# Redesigning an antibody Fv against a Bacillaceae SH3 domain-containing protein

The target, an SH3 domain-containing protein from Bacillaceae (possibly one domain of it): MANSSRKATVRNKEVCTYARPSKKAIIVKHYDKGVQLTVYPIIKGWYELRPVDVDGIMNTEFIEESEIKFN

The starting antibody Fv: VH: QVQLVQSGAEVKKPGASVKVSCKASGYTFTSRLMHWVRQAPGQGLEWMGWISPNRGTTNFAQIFQGRVTLTRDTSISTAYMDLNRLKSDDTAVYYCARLPPLIGGTSGEADGVWGAGTTVTVSS VL: DIQMTQSPSSLSASVGDRVTITCQASQDVLDFVNWYQQQPGKAPKLLIYDADNLHTGVPSRFSGSGSGTDFTFTISSLQPEDIGTYYCQQDLSNDTFGGGTKLEIK

The site centres on a charged target loop, Arg11-Asn12-Lys13-Glu14, together with Lys33 and Ser66 in other loops and Gly34 and Lys69 on strands. Light-chain aspartates meet the basic residues, while CDR-H2 faces target Glu14.

Numbering is sequential along each chain, and residues without a heavy-chain or light-chain label are the target's. Every structure and every effect on binding here comes from computation, not from experiment.

## Light-chain L92F

Light-chain Leu92, in CDR-L3, rests against target Lys33. Phenylalanine is predicted to be strongly deleterious, so the starting design remains the current lead. No reliable pose emerges, though the ring may simply be too bulky here.

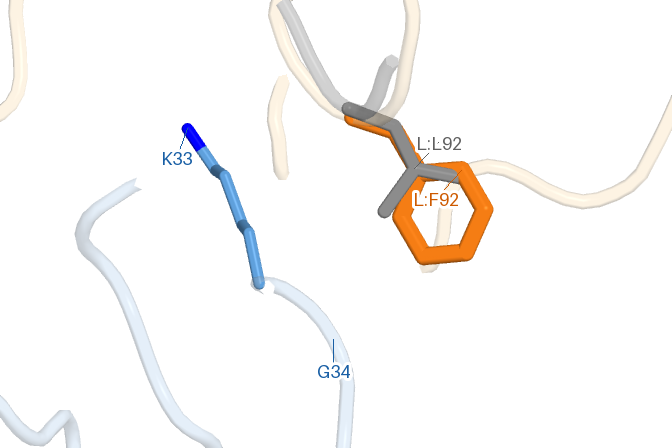
Light-chain L92F beside Lys33 and Gly34, with the old side chain gray, the new one orange and target residues blue. Each close-up shows one of several predicted models, with close polar atoms joined by dashes; the text goes by what most predictions agree on, which may be fewer bonds.

## Heavy-chain W50Y

Heavy-chain Trp50, in CDR-H2, lies against target Lys13 and Glu14. The change is predicted to boost binding, and this candidate becomes the current lead. Tyrosine keeps both contacts and adds a hydrogen bond to Glu14, probably the source of the gain.

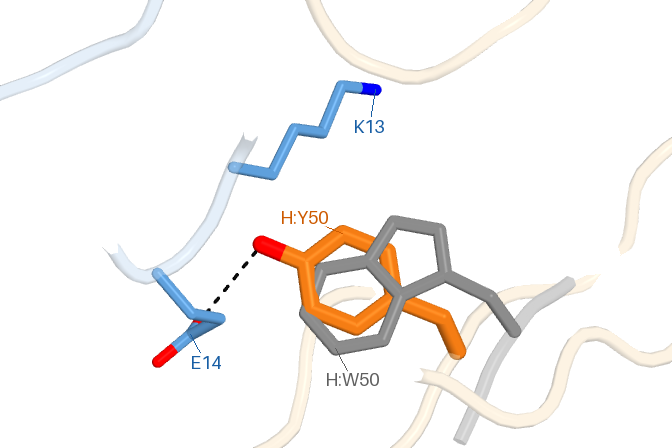
Heavy-chain W50Y with target Lys13 and Glu14.

## Heavy-chain E109D + D111M + light-chain S93K

Heavy-chain Glu109 and Asp111, in CDR-H3, have no stable target contact, and light-chain Ser93 only grazes Lys13. The combination is predicted to be beneficial and is carried forward. None of the new residues steadily touches the target in this model, so the contacts leave the gain unexplained.

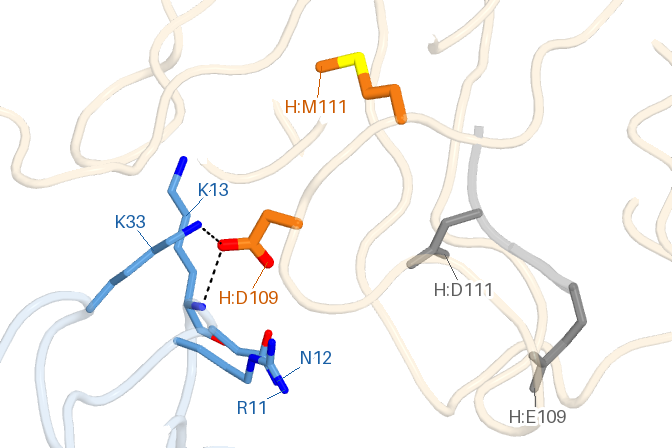
Heavy-chain E109D + D111M with target Arg11, Asn12, Lys13 and Lys33, the old binder overlaid on the new pose.

## Heavy-chain F29Y + G108V + light-chain N94S

Heavy-chain Phe29 (CDR-H1) and Gly108 (CDR-H3) make no lasting contact, while light-chain Asn94 (CDR-L3) brushes target Lys13. Together the changes are predicted to boost binding, and all are kept.

Light-chain Ser94 forms a backbone hydrogen bond with Lys13. Heavy-chain Val108 only skims the target, but heavy-chain Thr106 now meets Arg11, and heavy-chain Ser107 makes backbone hydrogen bonds with Arg11 and Asn12. The light chain gives up a Thr9 contact and one salt bridge to Lys69. A better-seated CDR-H3 may outweigh these losses, though no single change can be credited.

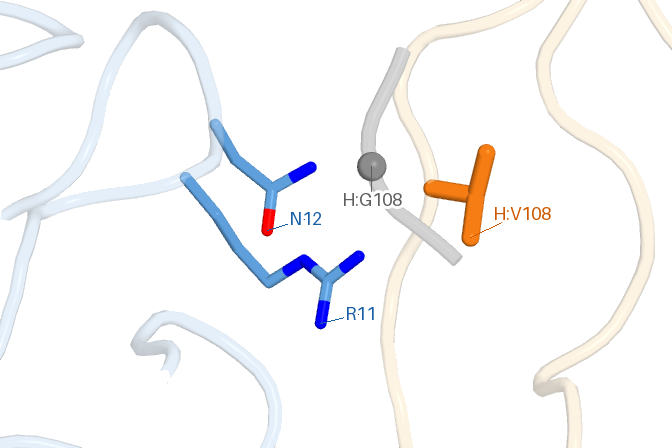
Heavy-chain G108V near target Arg11 and Asn12.

## Light-chain D50Q

Light-chain Asp50, in CDR-L2, forms a salt bridge with target Arg11. Glutamine is predicted to diminish binding sharply and is dropped. It still hydrogen-bonds to Arg11, but hydrogen bonds elsewhere to Arg11, Asn12 and Lys13 disappear. The charge pair probably helps anchor the whole loop.

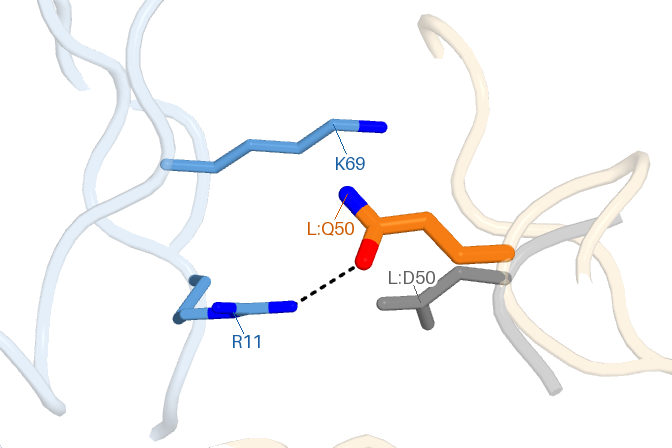
Light-chain D50Q with target Arg11 and Lys69.

## Light-chain H55F

Light-chain His55, also in CDR-L2, does not engage the target. This change is predicted to be beneficial and joins the current lead. Phenylalanine makes no steady contact either, so the effect is presumably indirect.

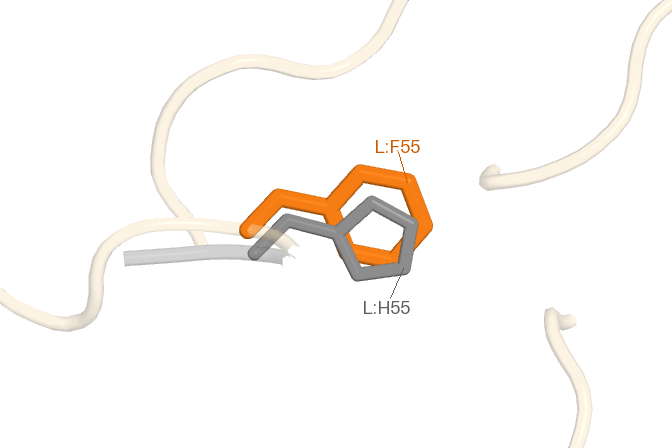
Light-chain H55F, with no target residue close enough to draw.

## Heavy-chain T57K

Heavy-chain Thr57, in CDR-H2, hydrogen-bonds to target Glu14. Lysine is predicted to be neutral, and threonine stays. Despite its complementary charge, lysine hardly reaches Glu14, which suggests the original bond is dispensable.

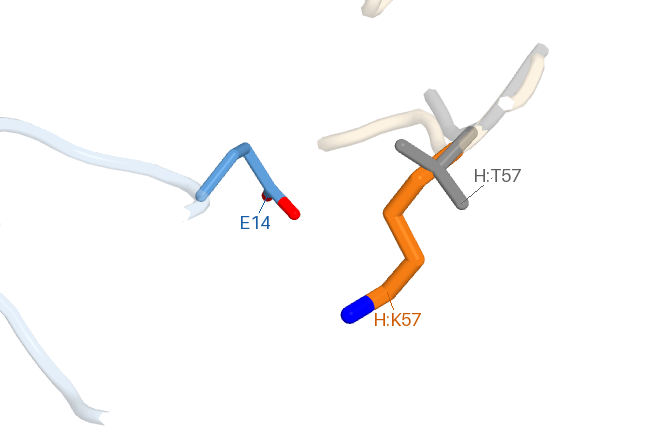
Heavy-chain T57K beside target Glu14.

## Heavy-chain T106V

Heavy-chain Thr106, in CDR-H3, leans on target Arg11. Predicted binding is essentially unchanged, and the current lead stands. The similarly shaped valine keeps that contact, although heavy-chain Ser107 loses its packing against Ser66. Shape seems to matter here more than the hydroxyl.

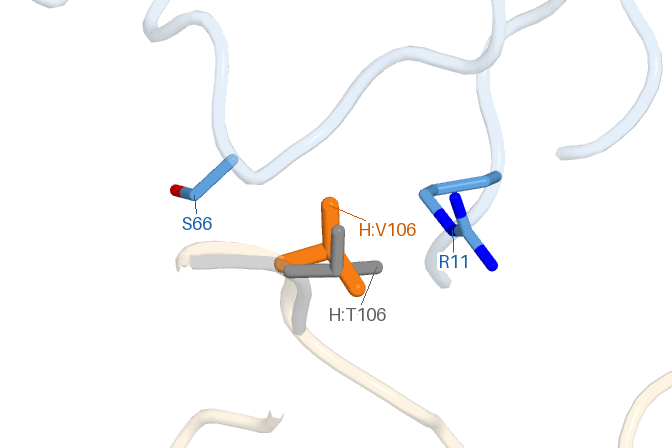
Heavy-chain T106V with target Arg11 and Ser66.

## Heavy-chain D109Q

In the current lead, heavy-chain Asp109 has settled against target Asn12, hydrogen-bonding to it and to the Lys13 backbone while forming a salt bridge with Lys33. Glutamine is predicted to be highly deleterious and is rejected. It retains only the Asn12 interactions, and neighbouring CDR-H3 contacts with Arg11 and Asn12 are lost. A short, charged side chain likely fits this niche better.

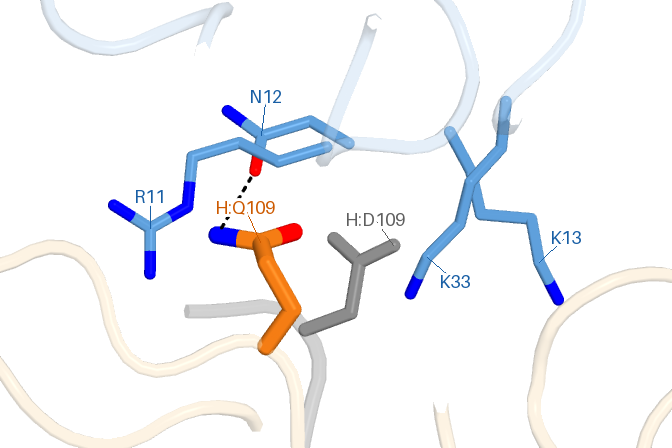
Heavy-chain D109Q among target Arg11, Asn12, Lys13 and Lys33.

## Heavy-chain R32W + D109T + light-chain L92E

Heavy-chain Arg32, in CDR-H1, has no regular target partner. Heavy-chain Asp109 holds the network just described, and light-chain Leu92 flanks Lys33. This candidate is predicted to diminish binding greatly and is discarded. Its pose is uncertain, and losing the aspartate is a plausible cause that cannot be separated from the others.

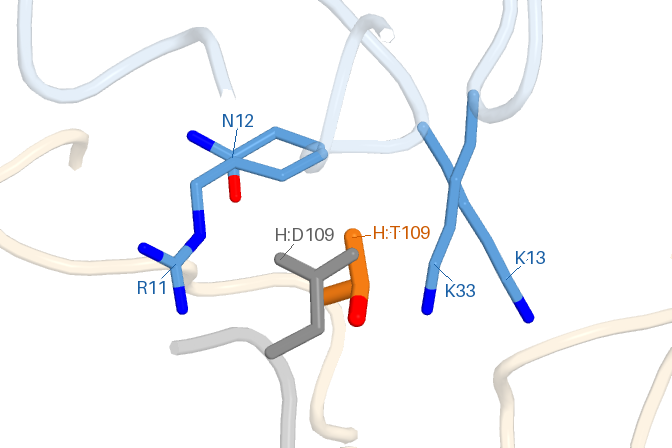
Heavy-chain D109T with target Arg11, Asn12, Lys13 and Lys33.

## Heavy-chain Y50K + light-chain D31R + D91Y

Heavy-chain Tyr50 contacts target Lys13 and Glu14. Light-chain Asp31 (CDR-L1) pairs with Lys69, and light-chain Asp91 (CDR-L3) pairs with Lys33 and makes backbone hydrogen bonds with Lys13 and Lys33. The predicted effect is severely deleterious, so nothing is kept. The complex cannot be modelled with confidence, but removing acids and adding bases probably clashes with this basic surface.

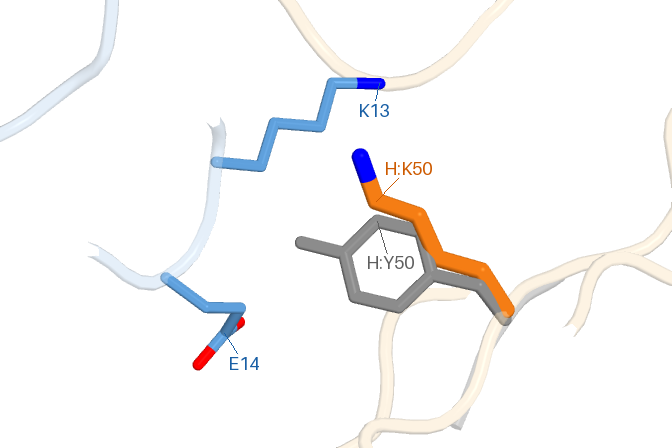
Heavy-chain Y50K near target Lys13 and Glu14, with the variant overlaid on the earlier pose.

## Heavy-chain Y50W + T106R + light-chain S94N

Heavy-chain Tyr50 hydrogen-bonds to target Glu14, heavy-chain Thr106 touches Arg11, and light-chain Ser94 has its backbone bond with Lys13. The set is predicted to diminish binding substantially and is not adopted. Both hydrogen bonds vanish as the starting residues return. Heavy-chain Arg106 gains a salt bridge to Glu65 but brings positive charge close to Arg11. The lost bonds and the repulsion could each contribute.

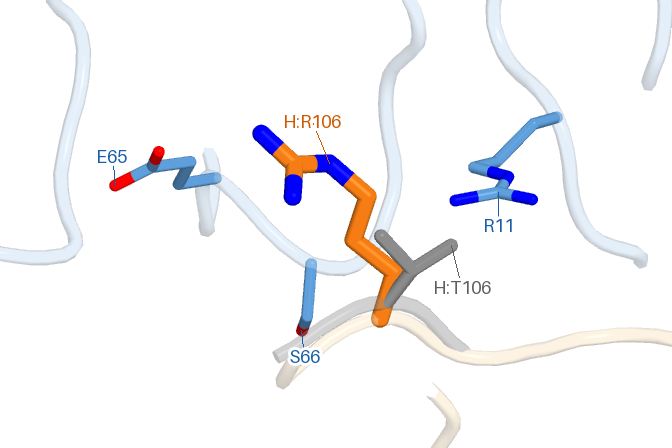
Heavy-chain T106R with target Arg11, Glu65 and Ser66.

## Heavy-chain M34S + L102Y + T106V

Heavy-chain Met34, in CDR-H1, has no persistent target contact. In CDR-H3, heavy-chain Leu102 just reaches Ser66 and heavy-chain Thr106 meets Arg11. The candidate is predicted to be neutral, leaving the current lead in place. Valine preserves the Arg11 contact, and tyrosine settles against Ser66 as heavy-chain Ser107 loses that packing, perhaps an even exchange.

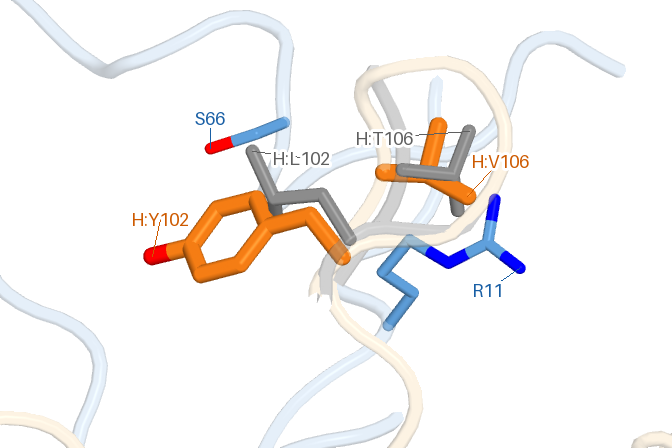
Heavy-chain T106V + L102Y with target Arg11 and Ser66.

## Heavy-chain Y50E + R55T + D109E

Heavy-chain Tyr50 covers target Lys13 and Glu14, heavy-chain Arg55 (CDR-H2) pairs with Glu14 and hydrogen-bonds to His30, and heavy-chain Asp109 links Asn12, Lys13 and Lys33. Replacing them is predicted to be strongly deleterious, and the current lead is retained.

The pose shifts. Heavy-chain Glu50 finds a salt bridge to Lys13, but heavy-chain Thr55 scarcely touches Glu14 and heavy-chain Glu109 disengages. Charge alone may be insufficient at heavy-chain position 109, although the accompanying changes cloud that reading.

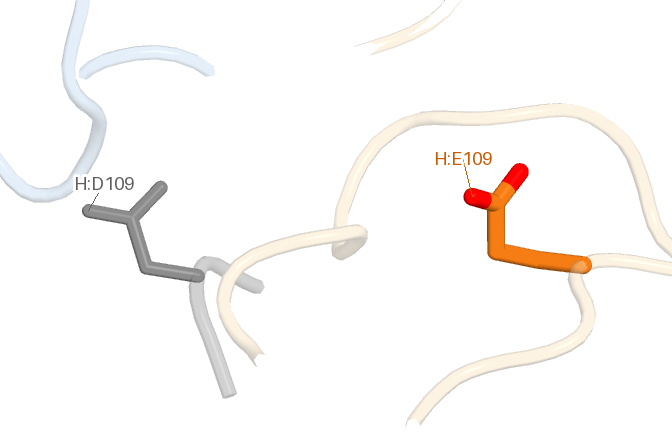
Heavy-chain D109E, with the old binder overlaid on the new pose and no target residue close enough to draw.

## Heavy-chain V108N

Heavy-chain Val108 makes only glancing contact with target Asn12. Asparagine is predicted to diminish binding, so valine stays. The new residue is also peripheral, yet its CDR-H3 neighbours lose contacts with Arg11, Asn12 and Ser66, while the light chain regains Thr9 and the earlier Lys69 salt bridge. This resembles the arrangement with glycine here, suggesting that β-branched valine helps shape the loop.

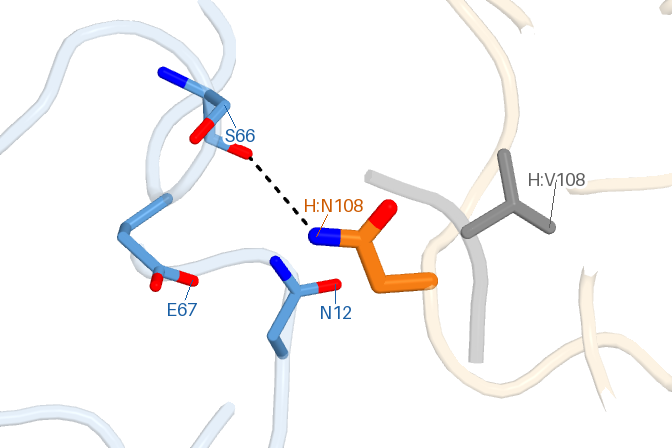
Heavy-chain V108N with target Asn12, Ser66 and Glu67.

## Heavy-chain L33F + T106S + light-chain D50Y

Heavy-chain Leu33, in CDR-H1, sits against target Lys13 and Glu14, while heavy-chain Thr106 and light-chain Asp50 both engage Arg11. These changes are predicted to be very deleterious and are set aside. There is no dependable pose to inspect. Losing the Arg11 salt bridge would fit the light-chain D50Q result, but the other changes may also cost something.

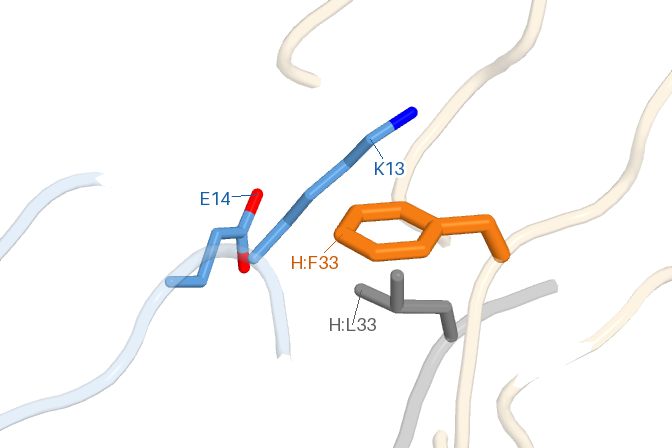
Heavy-chain L33F beside target Lys13 and Glu14.

## Heavy-chain R55E

Heavy-chain Arg55 has a salt bridge to target Glu14 and a hydrogen bond to His30. Reversing its charge is predicted to be neutral, and arginine is retained. Glutamate loses both interactions and merely brushes Ile27, so those bonds apparently add little net stability.

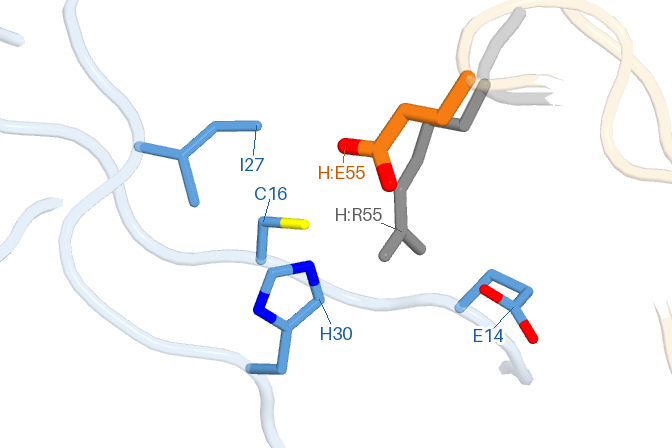
Heavy-chain R55E with target Glu14, Cys16, Ile27 and His30.

## The resulting design

The best design carries heavy-chain F29Y + W50Y + G108V + E109D + D111M and light-chain H55F + S93K + N94S. It is predicted to bind far better than the start, with a confidently modelled interface.

Its sequence: VH: QVQLVQSGAEVKKPGASVKVSCKASGYTYTSRLMHWVRQAPGQGLEWMGYISPNRGTTNFAQIFQGRVTLTRDTSISTAYMDLNRLKSDDTAVYYCARLPPLIGGTSVDAMGVWGAGTTVTVSS VL: DIQMTQSPSSLSASVGDRVTITCQASQDVLDFVNWYQQQPGKAPKLLIYDADNLFTGVPSRFSGSGSGTDFTFTISSLQPEDIGTYYCQQDLKSDTFGGGTKLEIK

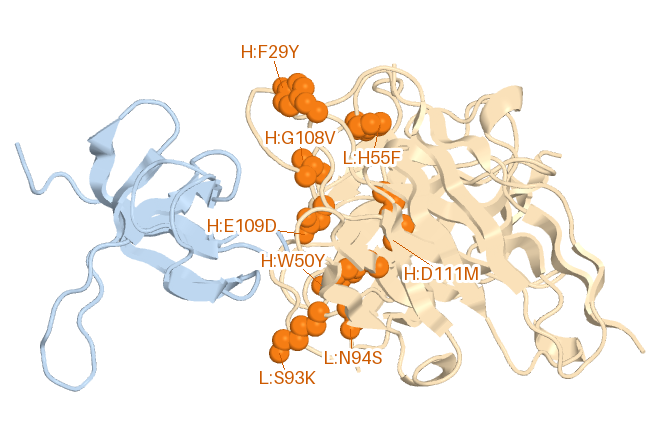
The whole final complex, with the target pale blue, the binder pale orange and side chains that differ from the start as orange spheres.

## What this target wants

The predictions favor short acids placed against the target's basic residues. The best-supported are light-chain Asp50 at Arg11 and heavy-chain Asp109 at Asn12, Lys13 and Lys33, since glutamine at either is very costly. Light-chain Asp31, Asp91 and Asp95 pair with target Lys69, Lys33 and Lys13 respectively, though none is tested alone.

Around these, the models favor tyrosine at heavy-chain 50, offering a ring and a hydrogen bond to Glu14, and leucine over phenylalanine at light-chain 92. Valine at heavy-chain 108 appears to support CDR-H3 backbone bonding, and compact threonine or valine suits heavy-chain 106. Heavy-chain Leu33 and light-chain Leu30 and Phe32 supply further packing, while heavy-chain 55 and 57 each tolerate losing their Glu14 bond.

The predictions argue against neutralizing the anchoring aspartates or adding bulk beside Lys33. Less certainly, because the evidence comes from combined changes, they also disfavor lengthening heavy-chain Asp109 and placing positive charge next to target Arg11, Lys13 or Lys69.